Scientist: A methionine sits amid the helices of this site, on a putative antitoxin from a Campylobacter toxin-antitoxin system. The target sequence is: MYNKRNLQRLELISKKIDAIQQICKIGVEKALADELRDRPAIIMHLISCNEQLQKIQDSGDIDILSIFAPSDIAGFRGIRNASAHDYEGLNLAIVQSVVSDYLPSIKQNIDKFLKNKI

The starting design, a 77-residue minibinder, is: QPLAFNFDAEGMTRDEMRKAIEEALRESGAPDFLIEAVLEVFDDIFDDDDDDDDDESFQEFFQQFQNIIEILEKAKQ

What surrounds that methionine?

Colleague: The target's M44 lies in a nonpolar stretch with P40, A41 and I47, flanked by charged residues such as K16 and R80. The structures are predictions, and every effect on binding comes from a calculation rather than an experiment. Each variant mutates the binder and is compared with the parent, the best design so far.

Scientist: Take Q64N, I71L and K74R, in binder helix 3. Q64 touches the target's I47 and hydrogen-bonds to S83, I71 rests against Y87 and E88, and K74 pairs with E88.

Colleague: Predicted affinity falls sharply. No reliable complex emerges, so even these conservative mutations cannot be judged individually.

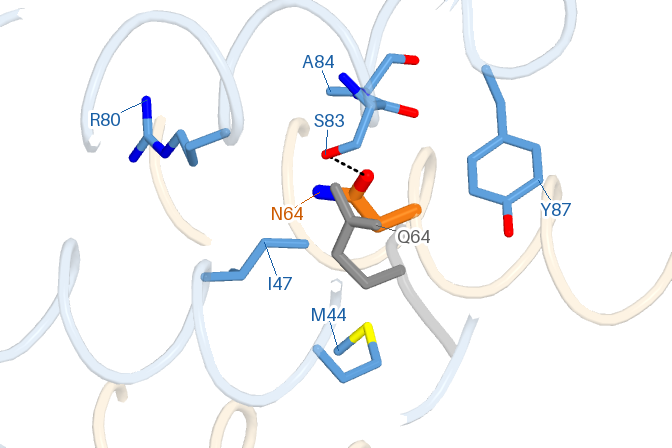
Q64N is shown near target I47 and S83, with the old side chain gray, the new one orange and target residues blue. In every panel, a dashed line is a polar contact in that particular model; the text counts only contacts that most of the models share.

Scientist: What about A37M, D48E and D49Y? A37 grazes target M44 and H45, D48 forms salt bridges with R5, R9 and K55, and D49 with R5.

Colleague: The calculation strongly disfavors them. The binder's placement becomes uncertain, leaving the cause open.

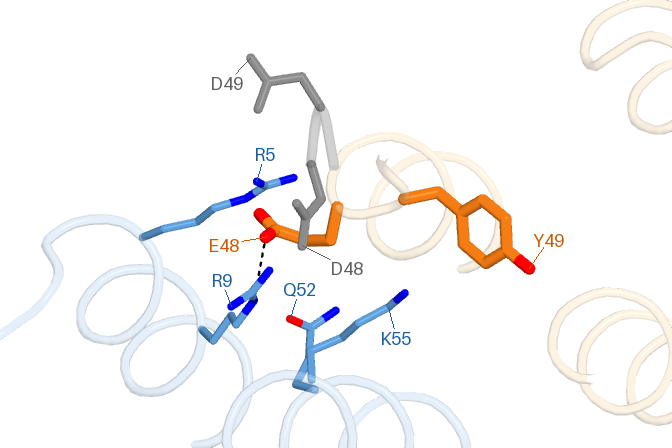
D48E and D49Y are shown with target R5, R9, Q52 and K55.

Scientist: In helix 2, L34 covers target P40 and A41, V38 meets M44, and V41 meets M44 and S48. How do L34W, V38L and V41T fare?

Colleague: They are expected to hurt badly, and yield no dependable structure. Extra bulk or threonine's hydroxyl may disrupt a close nonpolar fit.

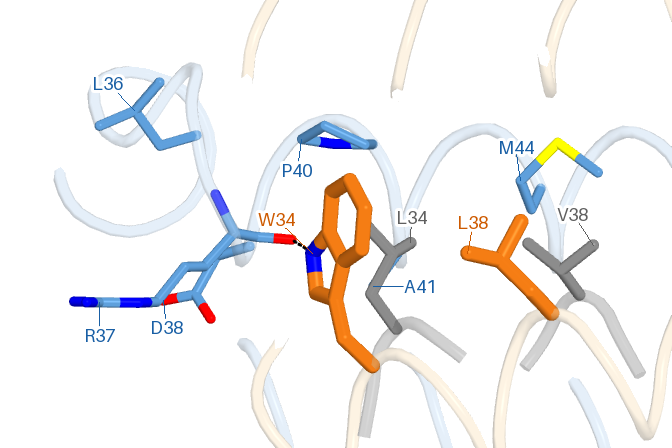
L34W and V38L are shown near target P40, A41 and M44.

Scientist: And E40D alone? E40 forms a salt bridge with the target's K16.

Colleague: The modelled interface deteriorates. Aspartate hardly contacts K16, probably because it carries the same charge on a shorter arm.

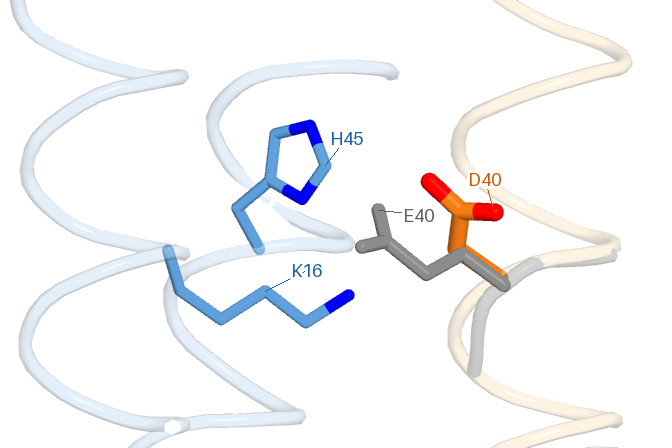
E40D is shown with target K16 and H45.

Scientist: Consider D49Y, Q64L and F65W. D49 pairs with target R5, Q64 contacts I47 and S83, and F65 just brushes M44.

Colleague: This variant is predicted to be harmful. L64 lies against target I43, M44, I47 and Y87, and binder L72 reaches L36, but neither new aromatic holds a contact. Losing the R5 salt bridge may contribute.

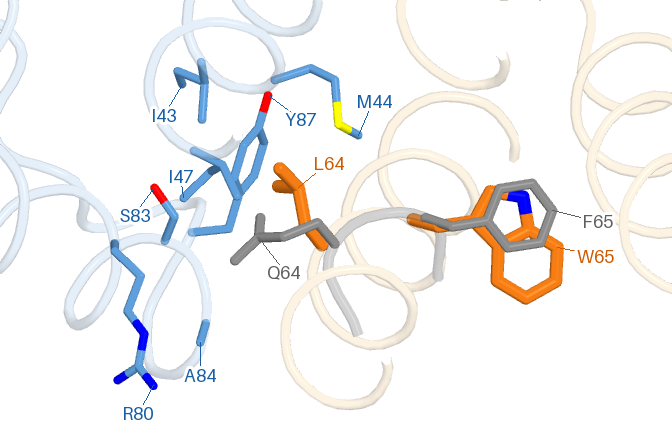
Q64L and F65W are shown near target I43, M44, I47 and Y87.

Scientist: What of F33Q, L34Y and D53A? F33 sits against target I23, R37, D38 and A41, L34 against P40 and A41, and D53 near the like-charged D58.

Colleague: Predicted affinity drops steeply, with no trustworthy binding arrangement. Disturbing the nonpolar pair could outweigh any relief of repulsion, though nothing isolates that.

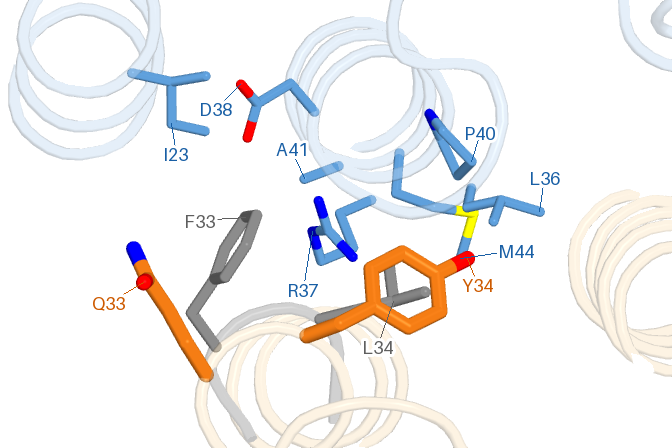
L34Y and F33Q are shown near target I23, R37, P40 and A41.

Scientist: Q64S shortens the glutamine that touches target I47 and S83. What happens?

Colleague: It is heavily disfavored by the calculation, and the binder finds no settled position. Serine may offer too little nonpolar surface to I47.

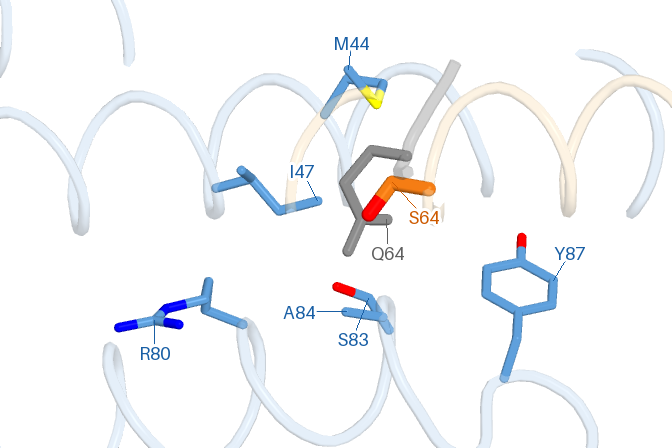
Q64S is shown near target M44, I47 and S83.

Scientist: V41I adds one carbon where valine meets target M44 and S48. Does that matter?

Colleague: It is expected to hurt greatly. Without a credible complex I can only infer that space there is tight.

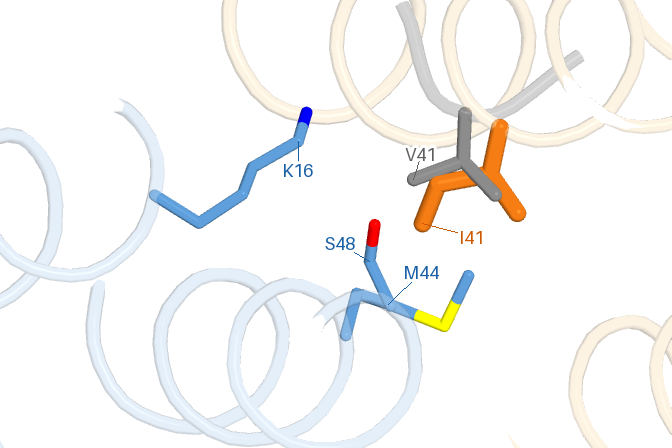
V41I is shown with target K16, M44 and S48.

Scientist: How about D49V, E60D and Q64R? D49 pairs with target R5, E60 pairs with R80 close to the like-charged E51, and Q64 contacts I47 and S83.

Colleague: Together they are predicted to be very harmful, leaving the docking unresolved. Both salt bridges are at risk, and arginine brings charge to a largely nonpolar spot, so several explanations fit.

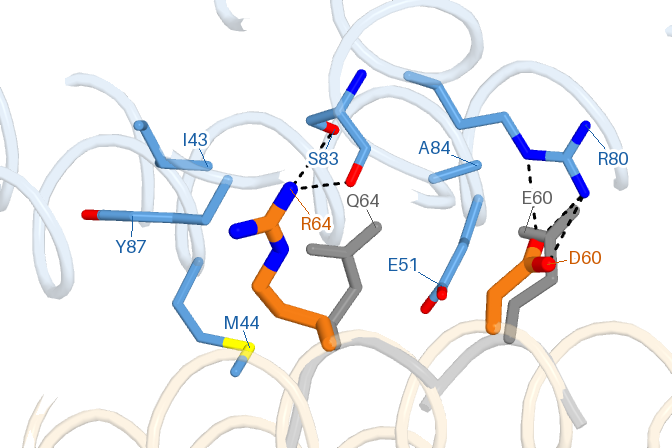
Q64R and E60D are shown near target E51, R80 and S83.

Scientist: Binder D44 leans on target L12 and makes a salt bridge with K16. What does D44Q do?

Colleague: Predicted affinity plunges, and no convincing complex forms. A neutral amide cannot keep that salt bridge, which may be why.

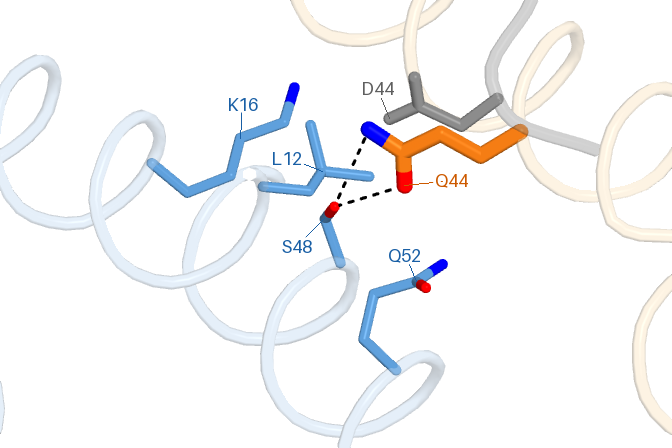
D44Q is shown with target L12, K16, S48 and Q52.

Scientist: And Q64M, replacing the glutamine beside target I47 and S83?

Colleague: The calculation disfavors it. Like leucine, methionine touches target I43, M44, I47 and Y87 and gives up the S83 hydrogen bond. The contacts alone don't explain the decline.

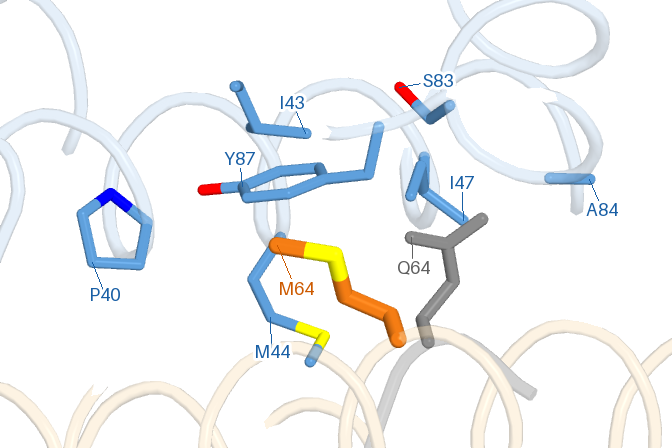
Q64M is shown near target I43, M44, I47 and Y87.

Scientist: What about D44M, at the aspartate contacting target L12 and K16?

Colleague: The modelled interface deteriorates severely, with no clear placement. Polar and nonpolar neutral replacements both fare poorly, suggesting that K16 needs a negative partner here.

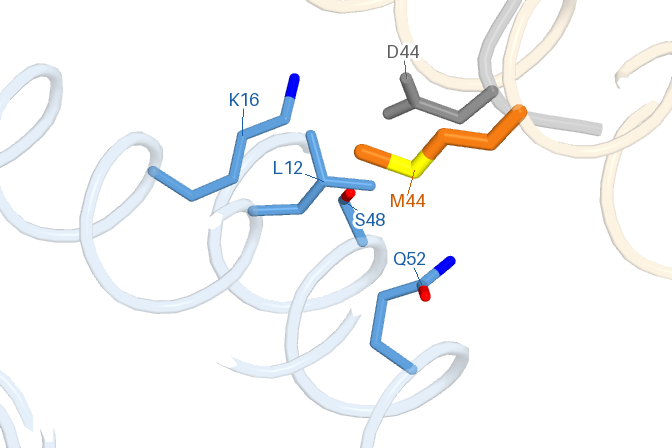
D44M is shown with target L12, K16, S48 and Q52.

Scientist: How does Q64V compare with the glutamine contacting target I47 and S83?

Colleague: Predicted affinity rises sharply, and this becomes the parent. Valine nestles against target M44, I47, S83 and A84. Binder E60 gains a hydrogen bond to H85 and sheds its repulsion with E51, while N67 bonds to the A84 backbone, although D48 loses its K55 salt bridge. A compact, branched, nonpolar side chain probably seats helix 3 better than longer or polar ones.

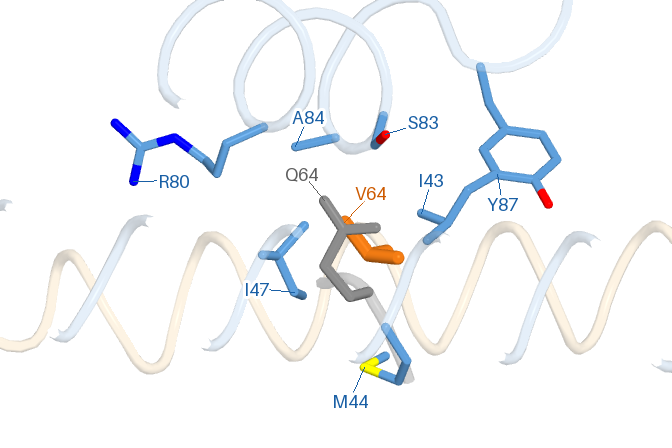
Q64V is shown near target M44, I47, S83 and A84.

Scientist: On that parent, take A37V, D48F and S57T. A37 skims target A41, M44 and H45, D48 pairs with R5 and R9 and touches K55, and S57 contacts and hydrogen-bonds to E51.

Colleague: The modelled interface improves, so all three are carried forward. V37 rests on target A41 and H45. F48 lies against Q8, L12 and Q52, with a backbone hydrogen bond to R9. T57 keeps the E51 contacts, and binder I68 reaches M44. Added packing plausibly explains the gain, but no single mutation can take the credit.

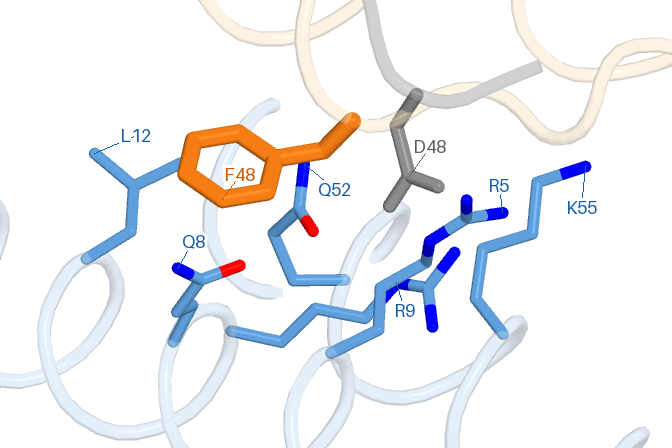
D48F is shown with target R5, Q8, R9, L12, Q52 and K55.

Scientist: What about F46Y, D51E and D54H? None of those positions has a lasting target contact.

Colleague: They are predicted to be harmless but no help, and the parent stays. Binder F48 picks up target R5, while the mutated residues remain unengaged.

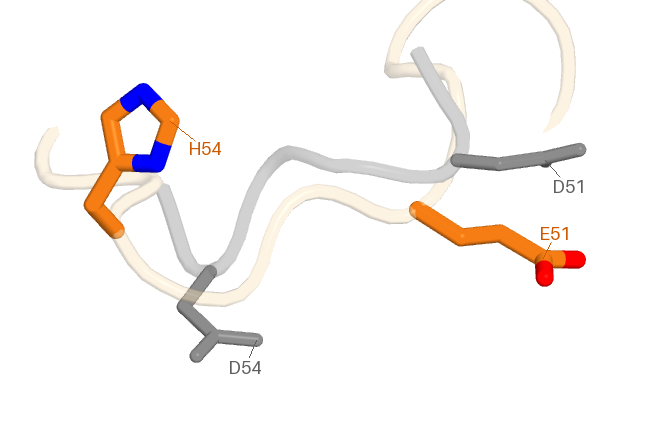
D51E and D54H are shown, with no target residue close enough to draw.

Scientist: And L34F, at the leucine covering target P40 and A41?

Colleague: It is expected to hurt considerably. The ring keeps those contacts and adds M44, but binder P31 loses target R37 and V64 loses M44. Bulk probably displaces neighboring contacts, which also fits the variants containing tryptophan or tyrosine here.

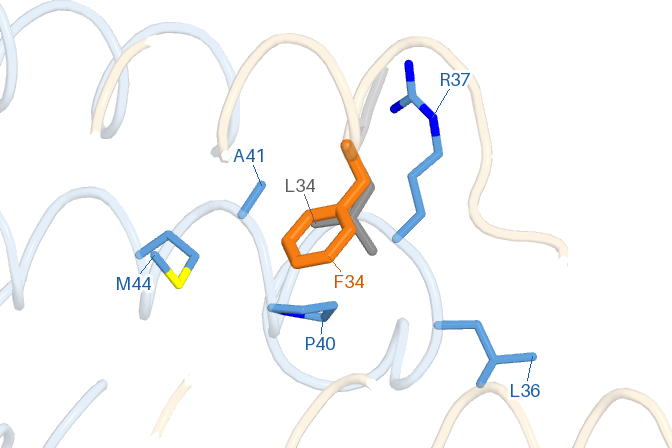
L34F is shown near target R37, P40, A41 and M44.

Scientist: What does D54H do alone, at a loop position with no persistent target contact?

Colleague: Predicted affinity is essentially unchanged, so the parent is kept. Histidine doesn't engage the target either.

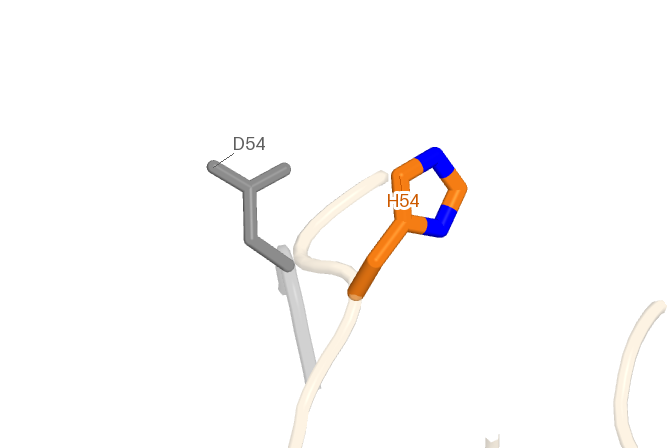
D54H is shown, with no target residue near enough to draw.

Scientist: Which design is best overall?

Colleague: The one with A37V, D48F, S57T and Q64V. Its interface is confidently modelled, and its predicted binding is far better than at the start. Its sequence is: QPLAFNFDAEGMTRDEMRKAIEEALRESGAPDFLIEVVLEVFDDIFDFDDDDDDDETFQEFFQVFQNIIEILEKAKQ

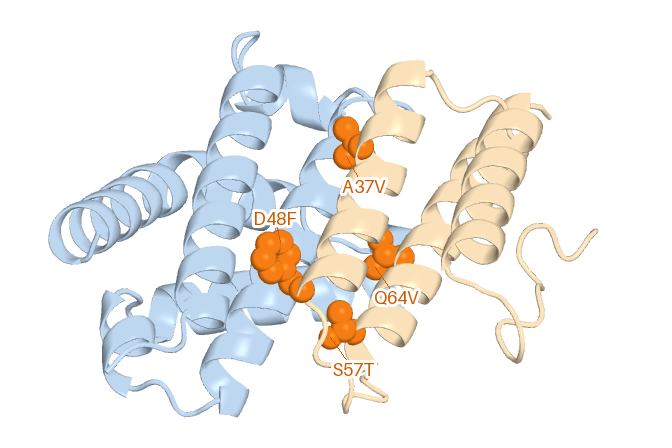
The final complex shows the target in pale blue, the binder in pale orange and the changed side chains as orange spheres.

Scientist: So what does this target want from a binder?

Colleague: The predictions favor closely fitted nonpolar side chains around target P40, A41, M44 and I47: leucine at binder position 34 and valine at 41 and 64, with F33, V38 and I68 alongside. They favor V37, F48 and T57 as a set.

Around that core, they favor glutamate at 40 and aspartate at 44, both facing target K16. In the final model, binder D49 pairs with target K55, D50 with R5 and R9, and K74 with E88, while N67 hydrogen-bonds to the backbone of S83 and A84.

They argue against aromatics at binder position 34, extra bulk at 41, long or polar side chains at 64, shortening E40 and neutralizing D44. Size matters as much as hydrophobicity in these predictions, and mutating positions that don't engage the target brings little.